# Mutating an antibody Fv against Dictyostelium cofilin-1B

The surface this Fv covers on cofilin-1B, an actin-binding protein from Dictyostelium discoideum, has two parts. VH lies over a methionine-bearing helix and the strands beside it, while VL meets a charged stretch rich in lysine.

Target sequence: MSSGIALAPNCVSTFNDLKLGRKYGGIIYRISDDSKEIIVDSTLPAGCSFDEFTKCLPENECRYVVLDYQYKEEGAQKSKICFVAWCPDTANIKKKMMATSSKDSLRKACVGIQVEIQGTDASEVKDSCFYEKCTKI

Starting Fv: VH: QVQLVQSGAEVKKPGASVKVSCKASGYSILLAFVHWVRQAPGQGLEWMGYIVPILDEAKYNEKFRGKATMTSDTSASTAYMELSSLRSDDTAVYYCARESVLKDHLDYWGQGTTVTVSS VL: DIVMTQSPSTLSASVGDRVTITCKASQDIIDKLAWYQQKPGKAPKLLISDADTLQSGVPSRFSGSGSGTEFTLTISSLQPDDFATYFCQQGEDFPWTFGQGTKLEIK

The two are predicted to dock like this:
């Protein structure tokens, strides 16, 4: 265990609903207020736009996101499951360090993540950042 | 600007201990992880673990469990690594290095501290 | 532990040559690979992060590529300052591990 912060019981089942069930287009996770668990904060509907995803990123709080990223490459519609670690520069310092140290426990439990995006400001979570990472692999 | 300055070389006898310091400047030690990496003579690099100064938490490579103790003094902007029960095969250069928030690499390194354990 | 295997262990080359160093991971590390340069008596210096992202201040003749389990570092036109030992490092899983190193020597 990386930080002593556990996964809430539904973290993995909600991920599998996205990956296997195609129930969601994205899942927002956060560390609970008591700092004991990573919890599901909210979900994004299947087919959600990129703008809908970015609106869920708080300016001064950390989140993890699993995003079913949709894109076109050489005329073909494609998708990849991206893990996003959002720790904005304006977030509380201790919470940023907790989020950074706890990242792997969630990401590794979500089997099938193809791309990781790390964001500390809006320029690092632009559509182009996802496209570049997704088209390299 | 970002700088990690380590304490000087040490010569120790088997069974002794040594505490290496790593002073950070040019950034807040609270905003980063401090990792320790060793390099035995003529050898490659070996990751030992890290300290998260603001959380006062350390994570160790299992190989060094019980050998290394990683601590920090945030008011002094300094990380420490203590090696106990020294043996001749603990002879190496020991580096501290910084990992920034969400990174998975070491962007700045200290100059290294040579620890020599003579029989 | 994830084993990182570099090849070759030693590479002899002349100024102006194009050189390629490879790094293989024992399991999928996506793009979580860094390259370091180390000169004798000095600390390692980060060159490339995330397989292909060049660090600020690193000459553009250095480039990285790869994903999954196979990665390369390329120096397009070797300069005298580039003779050193190069290490890859995976950041996918703890313990972090380094390749055994590639010593790049003057031919």
């Amino acid at each position: 265990m990386s930080s002593g912060i556990a996964l809430a019981p539904n973290c993995v089942s909600t991920f599998n609903d996205l990956k296997l069930g195609r129930k969601y287009g994205g899942i927002i996770y956060r560390i609970s207020d008591d700092s004991k668990e990573i919890i599901v904060d909210s979900t994004l509907p299947a087919g959600c736009s990129f703008d809908e995803f970015t609106k869920c990123l708080p300016e001064n709080e950390c989140r993890y996101v699993v995003l079913d990223y949709q894109y076109k490459e050489e005329g073909a519609q494609k998708s990849k499951i991206c893990f996003v670690a959002w720790c904005p520069d304006t977030a509380n310092i201790k919470k940023k360090m907790m989020a950074t140290s706890s990242k792997d426990s969630l990401r590794k439990a979500c089997v099938g993540i193809q791309v990781e995006i790390q964001g500390t400001d809006a320029s690092e979570v632009k559509d182009s950042c996802f496209y570049e990472k997704c088209t390299k692999i | 600007q970002v700088q990690l300055v380590q304490s000087g070389a040490e010569v120790k006898k088997p069974g002794a201990s040594v505490k290496v310091s790593c002073k950070a400047s040019g950034y807040s030690i609270l905003l980063a992880f401090v990792h320790w990496v060793r390099q035995a003579p003529g050898q490659g690099l070996e990751w030992m673990g890290y300290i998260v100064p603001i959380l006062d938490e350390a994570k160790y490579n299992e190989k060094f469990r019980g050998k290394a103790t990683m601590t920090s003094d945030t008011s002094a902007s300094t990380a420490y690594m203590e090696l106990s029960s020294l043996r001749s095969d603990d002879t190496a250069v020991y580096y501290c290095a910084r990992e920034s928030v969400l990174k998975d690499h070491l962007d700045y390194w200290g100059q290294g501290t040579t620890v020599t354990v003579s029989s | 532990d994830i084993v990182m295997t570099q090849s070759p262990s030693t590479l002899s080359a002349s100024v102006g040559d194009r050189v390629t160093i490879t790094c293989k991971a024992s399991q999928d590390i996506i793009d979580k690979l860094a390259w370091y340069q180390q000169k004798p008596g000095k600390a390692p210096k980060l060159l490339i992060s995330d397989a292909d992202t060049l660090q600020s201040g690193v000459p553009s003749r250095f480039s990285g590529s790869g994903s999954g389990t196979e990665f390369t570092l390329t120096i397009s036109s070797l300069q005298p300052d580039d003779f050193a030992t190069y290490f890859c490092q995976q950041g996918e899983d703890f313990p972090w591990t380094f390749g055994q190193g590639t010593k790049l020597e003057i031919k």

Every structure and effect described here comes from computational prediction rather than measurement. Numbering is sequential along each chain, not by an antibody scheme. Binder residues carry VH or VL, and residues without a prefix belong to cofilin. Each variant is built on, and compared with, the best design so far, called the working design.

## Variant 1: CDR-L1, L2 and L3

With VL Lys32Tyr, VL Asp52Tyr and VL Asp93Ile, affinity is predicted to fall sharply, so the starting design stays.

The original side chains form salt bridges with Glu116, Lys136 and Lys108, respectively. Removing all that charge pairing at once may be too much for so polar a surface. The variant has no reliable pose, however, and no single mutation can be blamed.

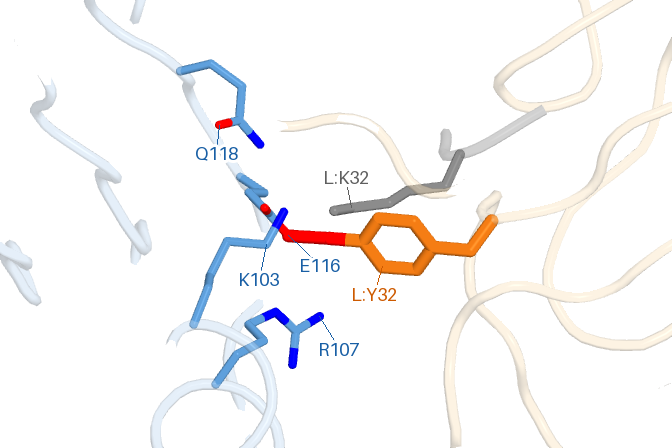
VL Lys32Tyr beside Lys103, Arg107 and Glu116, with the old side chain gray, the new one orange and target residues blue. Here and below, any dashes link polar atoms that lie close in one sampled model; a bond that most other predictions lack is treated as absent in the text.

## Variant 2: CDR-H2, H3 and L3

Modelling VH Ile54Val, VH Val101Ile and VL Glu92Lys places the variant far below the working design, and it is dropped.

Originally, VH Ile54 rests against Ile93, Lys94 and Met97, VH Val101 touches Met97, and VL Glu92 pairs with Arg107 and Lys108. A lysine facing those positive residues could be repelled, but the new complex is too uncertain to confirm that.

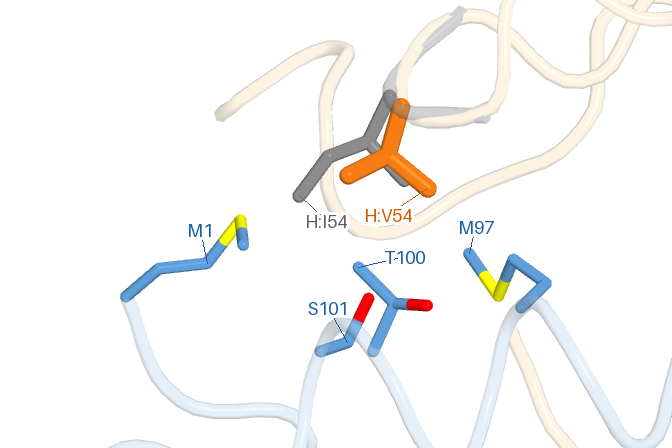
VH Ile54Val near Met1, Met97, Thr100 and Ser101, with the earlier binder overlaid on the variant's pose.

## Variant 3: CDR-H3, L1, L2 and L3

If the Fv takes on VH Leu102Thr, VL Lys32Ser, VL Asp52Tyr and VL Glu92Tyr, its predicted engagement is probably impaired. None is kept.

VH Leu102 nestles against Ala85, Cys87, Thr100 and Gln118. The smaller threonine retains only the Cys87 contact and a backbone hydrogen bond to Gln118. The mutated VL positions lose their salt bridges, although VL Tyr52 leans on Lys133 and Lys136, and VL Tyr92 on Arg107. Thinner packing under CDR-H3 is one plausible cost.

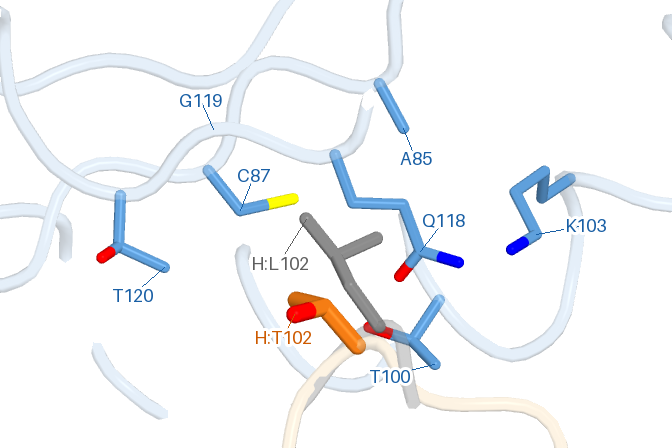
VH Leu102Thr among Ala85, Cys87, Thr100 and Gln118.

## Variant 4: CDR-H1, H2 and L1

Introducing VH Leu31Ile, VH Leu55Tyr and VL Ile30Arg greatly lowers predicted affinity, and the working design stands.

VH Leu31 had covered Ile93, VH Leu55 had lain against Lys94, Met97 and Met98, and VL Ile30 had grazed Arg107, Gln114 and Glu116. Tyrosine might crowd the helix, or arginine might repel Arg107. Without a dependable pose, both are guesses.

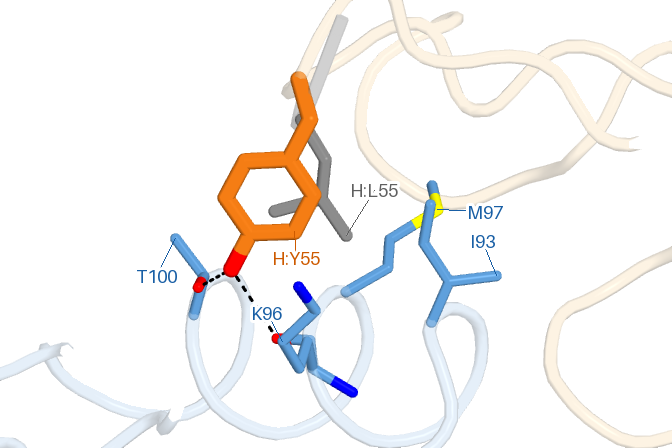
VH Leu55Tyr near Ile93, Lys96, Met97 and Thr100, with the earlier binder overlaid on the variant's pose.

## Variant 5: CDR-H1 and L1

According to the prediction, VH Leu30Met and VL Asp31Gln make the Fv no better or worse at holding cofilin. Neither is adopted.

Methionine skims Ile93 and Met97 just as leucine did. Glutamine gives up the salt bridge to Lys133, while another appears between VH Lys103 and Glu124. Either the Lys133 pairing contributes little or changes elsewhere offset its loss.

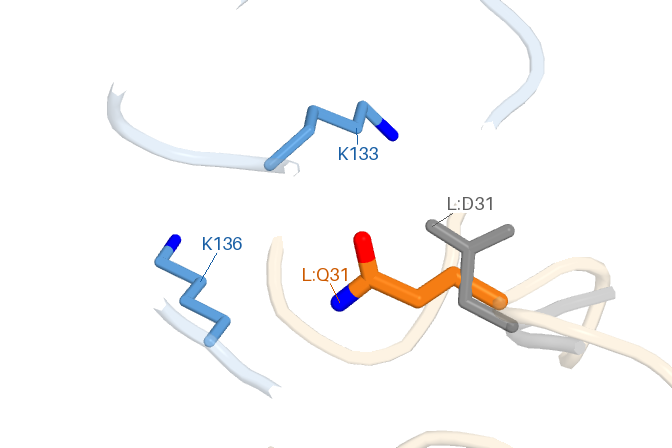
VL Asp31Gln beside Lys133 and Lys136.

## Variant 6: CDR-H1 and H2

With VH Leu30Phe, VH Ile54Trp and VH Leu55Pro, affinity is expected to drop steeply, so the set is discarded.

VH Ile54 and VH Leu55 normally cover the helix around Lys94 and Met97, with VH Leu30 at the fringe. Tryptophan adds considerable bulk and proline restricts the backbone, so CDR-H2 may no longer fit. The variant cannot be placed on cofilin with confidence.

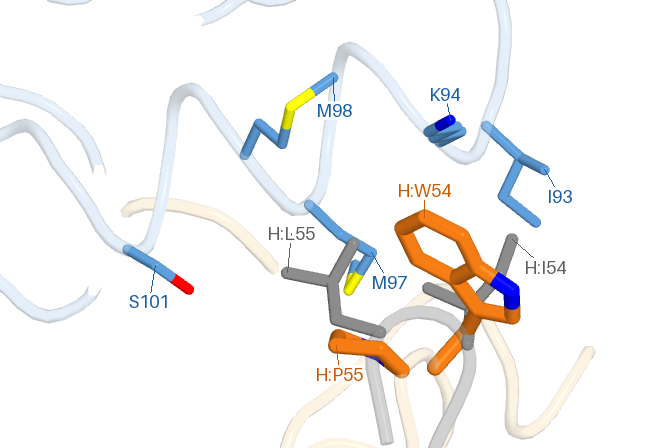
VH Ile54Trp and VH Leu55Pro beside Ile93, Lys94, Met97 and Met98.

## Variant 7: CDR-H1 and L1

Modelling VH Phe33Leu with VL Ile30Tyr puts the pair far below the working design, which is retained.

VH Phe33 spans Met97, Thr100 and Ser101, whereas leucine reaches only Met97, and VH Leu55 slips off that methionine. VL Tyr30 gains packing against Gln114 and a hydrogen bond to the Ile113 backbone. Disturbed helix packing or the tyrosine's bulk could be responsible; new contacts alone do not guarantee improvement.

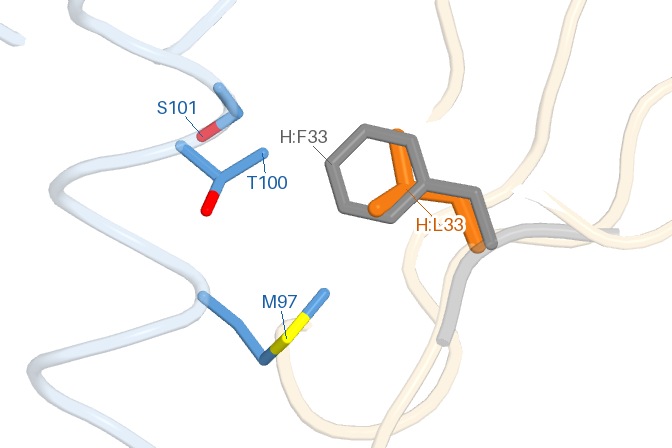
VH Phe33Leu facing Met97, Thr100 and Ser101.

## Variant 8: CDR-H1, L1 and L3

If the Fv takes on VH Leu30Asp, VL Ile30Leu and VL Glu92Leu, its predicted engagement is enhanced. This becomes the working design.

VL Leu30 settles against Gln114, which isoleucine only brushed. VL Leu92 trades glutamate's salt bridges with Arg107 and Lys108 for packing and a backbone hydrogen bond with Arg107, and VL Phe94 now meets cofilin's Asp104. VH Asp30 stays peripheral, where a charge can remain solvated. A closer VL fit may outweigh the lost charge pairs, though no mutation is isolated.

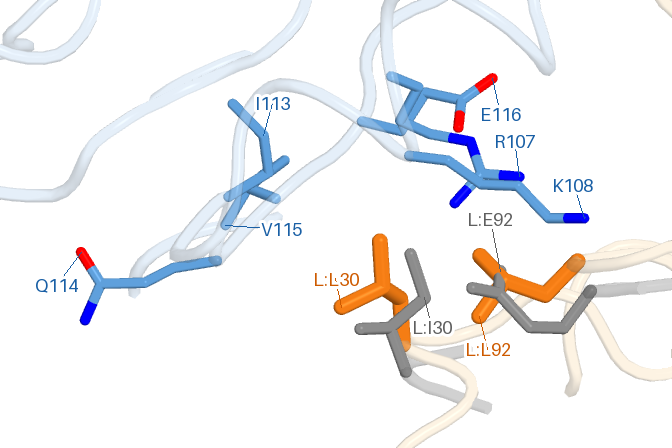
VL Glu92Leu and VL Ile30Leu near Arg107, Lys108 and Gln114.

## Variant 9: CDR-H1 and H2

Introducing VH Val34Ala and VH Ile54Val leaves predicted affinity about the same, so neither is kept here.

VH position 34 makes no consistent target contact either way. VH Val54 lets go of Lys94 but still covers Ile93 and Met97. Elsewhere, VH Trp47 and VH Lys59 pick up Met1 and Ser2, while VL Asp93 loses Lys108. These shifts may cancel.

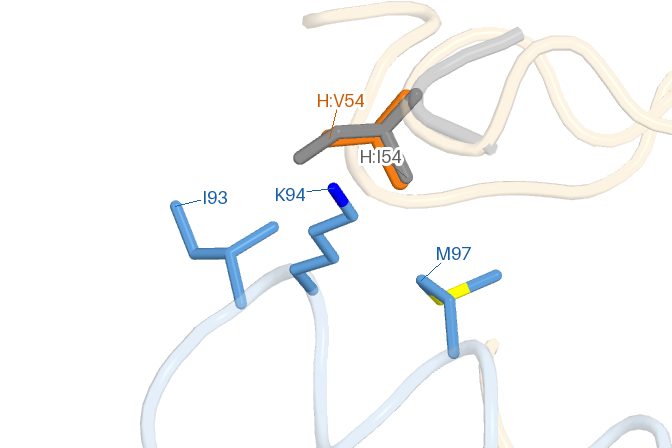
VH Ile54Val beside Ile93, Lys94 and Met97.

## Variant 10: CDR-H1 and H2

According to the prediction, VH Phe33Ser, VH Ile54Met and VH Glu57Leu hardly alter the hold on cofilin. The working design stays.

Serine leaves the interface, methionine preserves isoleucine's helix contacts, and VH Leu57 lies against Ser2 and Ser3. The ring of VH Phe33 is thus dispensable in this setting, perhaps through compensation. That cautions against explaining variant 7 by its loss alone.

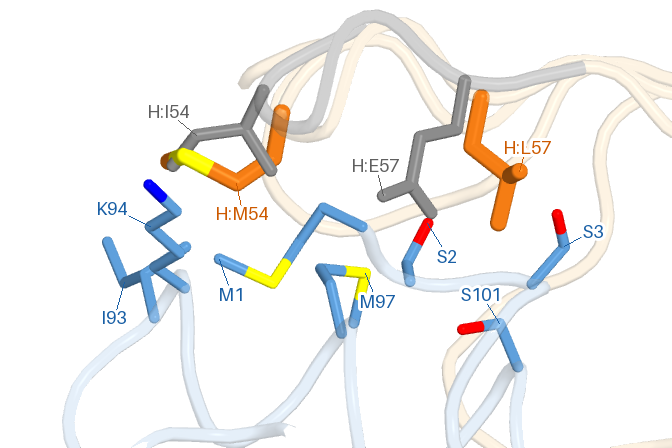
VH Ile54Met and VH Glu57Leu with Ser2, Ser3, Ile93, Lys94 and Met97.

## Variant 11: CDR-H1 and H2

With VH Leu31Asp, VH Val34Ala, VH Val52Ile and VH Glu57Ile, affinity is predicted to rise slightly. All are carried forward.

VH Asp31 still touches Ile93 and VH Ile52 still touches Met97, while the other mutated sites make no stable contact. In CDR-H3, VH Val101 gains Cys87 and VH Leu102 adds a backbone hydrogen bond to Thr100. Isoleucine's extra carbon may fill space beside Met97, but the benefit could equally be indirect.

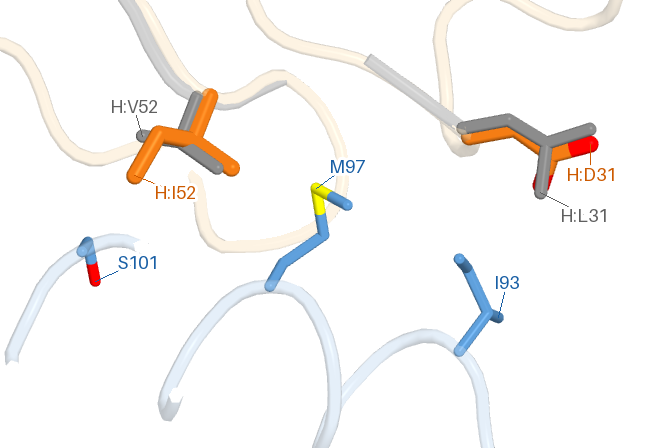
VH Leu31Asp and VH Val52Ile near Ile93, Met97 and Ser101.

## Variant 12: CDR-H1, H3 and L3

Modelling VH Asp30Leu, VH Val101Ile and VL Leu92Lys places the variant slightly below the working design, so it is set aside.

VH Ile101 keeps Lys96 and Met97 but loses Cys87, and the neighbouring hydrogen bond to Thr100 disappears. VL Lys92 contacts Arg107 as leucine did, now bringing a like charge, and VL Asp93 loses its bridge to Lys108. VH position 30 remains marginal. Several small costs may be adding up.

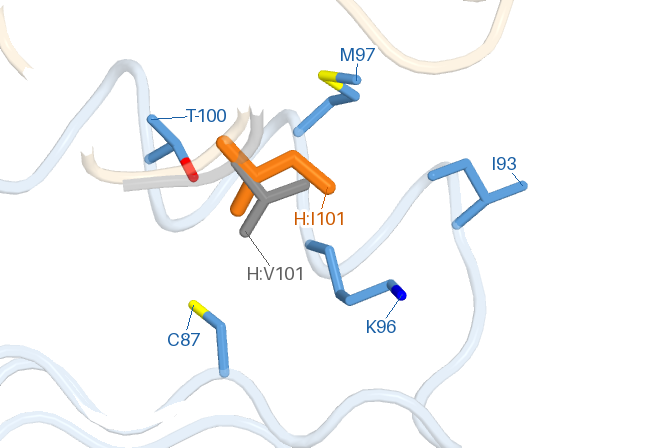
VH Val101Ile among Cys87, Lys96, Met97 and Thr100.

## Variant 13: CDR-H1 and H2

If the Fv takes on VH Ser28Asp and VH Ile54Val, its engagement is expected to be preserved. The working design is unchanged.

VH position 28 stays out of steady contact. The shorter VH Val54 loses Ile93 this time but retains Lys94 and Met97, suggesting that a smaller aliphatic side chain suffices there.

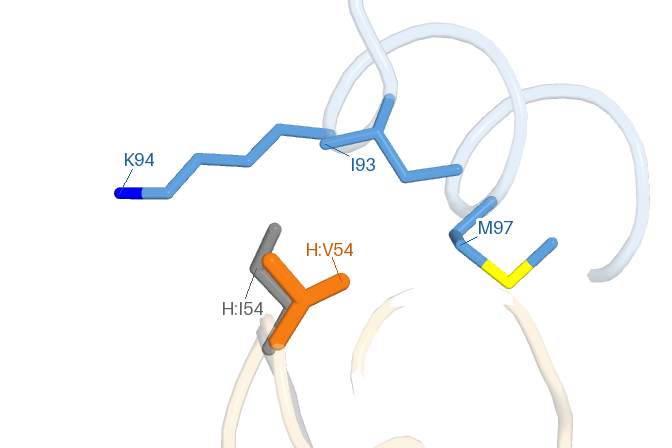
VH Ile54Val alongside Ile93, Lys94 and Met97.

## Variant 14: CDR-H2 and H3

Introducing VH Ile54Val with VH Ser100Glu leaves computed affinity essentially level, and the pair is not adopted.

Valine again gives up Ile93, and glutamate, like serine, finds no lasting partner. VH Ile57 and VH Lys59 gain contacts at cofilin's N-terminus, possibly balancing those that CDR-H3 loses with Met97 and Thr100.

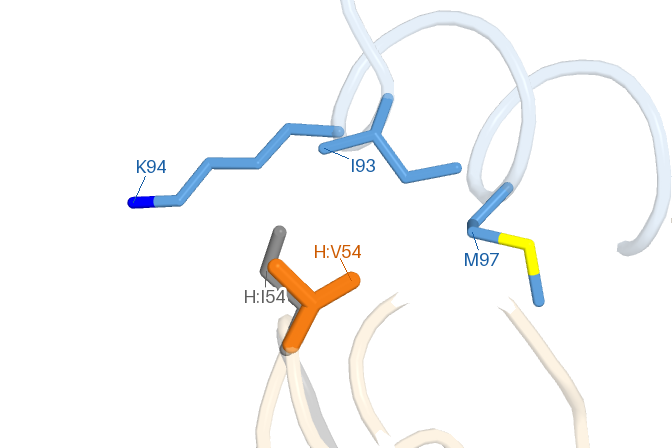
VH Ile54Val shown with Ile93, Lys94 and Met97.

## Variant 15: CDR-H1 and H3

According to the prediction, VH Ala32Asp and VH Leu102Met make the Fv worse at holding cofilin. Both are dropped.

Methionine still reaches Ala85, Cys87 and Thr100, but loses leucine's packing against Gln118 and the backbone hydrogen bond to Thr100. Branched leucine may fit this spot better than a flexible, linear chain. VH Asp32 only grazes Met97, as alanine did, though its charge could carry a separate cost.

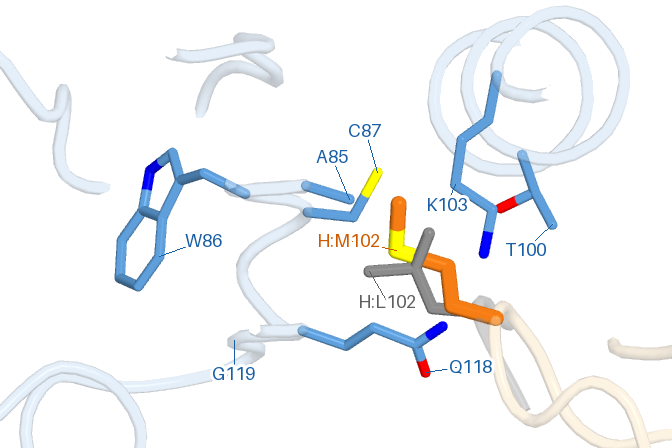
VH Leu102Met among Ala85, Cys87, Thr100 and Gln118.

## Variant 16: CDR-H3

With VH Glu99Gln and VH Ser100Glu, affinity is predicted to increase, and both enter the working design.

Together they move a negative charge one position along the loop. Both sites go from no stable contact to merely brushing Thr100, while VH Leu102 stops packing against it, so the contacts do not explain the gain. VH Ser100Glu brought no net benefit in variant 14, which hints that the glutamine or the combination matters, perhaps through loop shape.

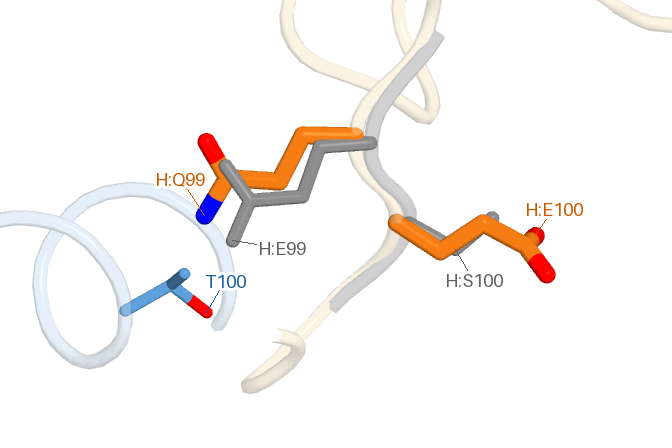
VH Glu99Gln and VH Ser100Glu near Thr100.

## Variant 17: CDR-H2 and L2

Modelling VH Ala58Phe and VL Asp52Leu puts the variant level with the working design, so neither is taken up.

Phenylalanine, like alanine, only skims cofilin's N-terminus. Leucine forfeits the salt bridge to Lys136, while VH Ile57 gains Met98. Exposed salt bridges compete with water and often contribute little, which may apply here.

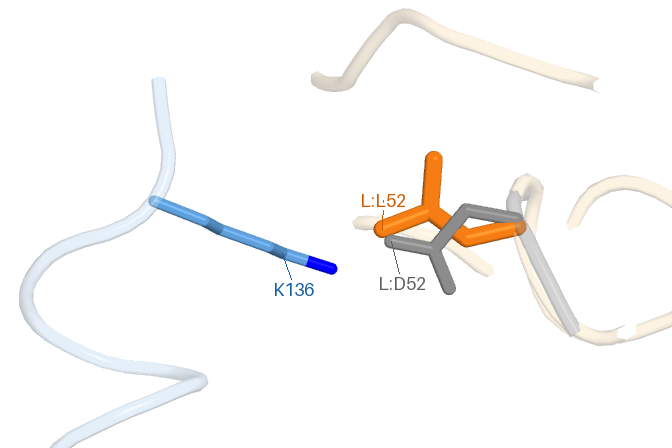
VL Asp52Leu beside Lys136.

## The final design and what cofilin-1B wants

Variant 16 is the best overall, with a confidently modelled interface and far better predicted binding than the start. It carries VH Leu30Asp, VH Leu31Asp, VH Val34Ala, VH Val52Ile, VH Glu57Ile, VH Glu99Gln, VH Ser100Glu, VL Ile30Leu and VL Glu92Leu.

Final Fv: VH: QVQLVQSGAEVKKPGASVKVSCKASGYSIDDAFAHWVRQAPGQGLEWMGYIIPILDIAKYNEKFRGKATMTSDTSASTAYMELSSLRSDDTAVYYCARQEVLKDHLDYWGQGTTVTVSS VL: DIVMTQSPSTLSASVGDRVTITCKASQDILDKLAWYQQKPGKAPKLLISDADTLQSGVPSRFSGSGSGTEFTLTISSLQPDDFATYFCQQGLDFPWTFGQGTKLEIK

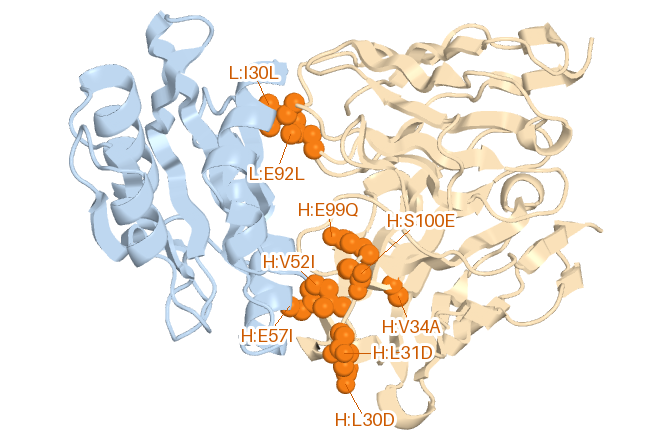
The whole final complex, with cofilin pale blue, the Fv pale orange and side chains that differ from the start as orange spheres.

The predictions favor a nonpolar cradle around Met97, formed by VH Phe33, VH Ile52, VH Ile54, VH Leu55 and VH Val101. Valine or methionine also serves at VH position 54, and the need for a ring at VH position 33 appears to depend on context. Against the strands, they favor leucine at VH position 102, with its backbone bonded to Thr100 and Gln118, and VH Gln99 with VH Glu100 earlier in that loop. VH Asp104 pairs with Lys103, though it is never varied.

On the charged side, they favor leucines at VL positions 30 and 92, beside Gln114 and Arg107. The salt bridges from VL Asp31, VL Lys32, VL Asp52 and VL Asp93 look worth keeping as a group, although some can be spared individually.

Since mutations always come in combination, the cautions are tentative. The predictions argue against stripping several VL salt bridges together, putting large aromatics or proline at VH positions 54 and 55, and replacing VH Val101 or VH Leu102. They also disfavor arginine or tyrosine at VL position 30, and lysine at VL position 92, where it faces Arg107.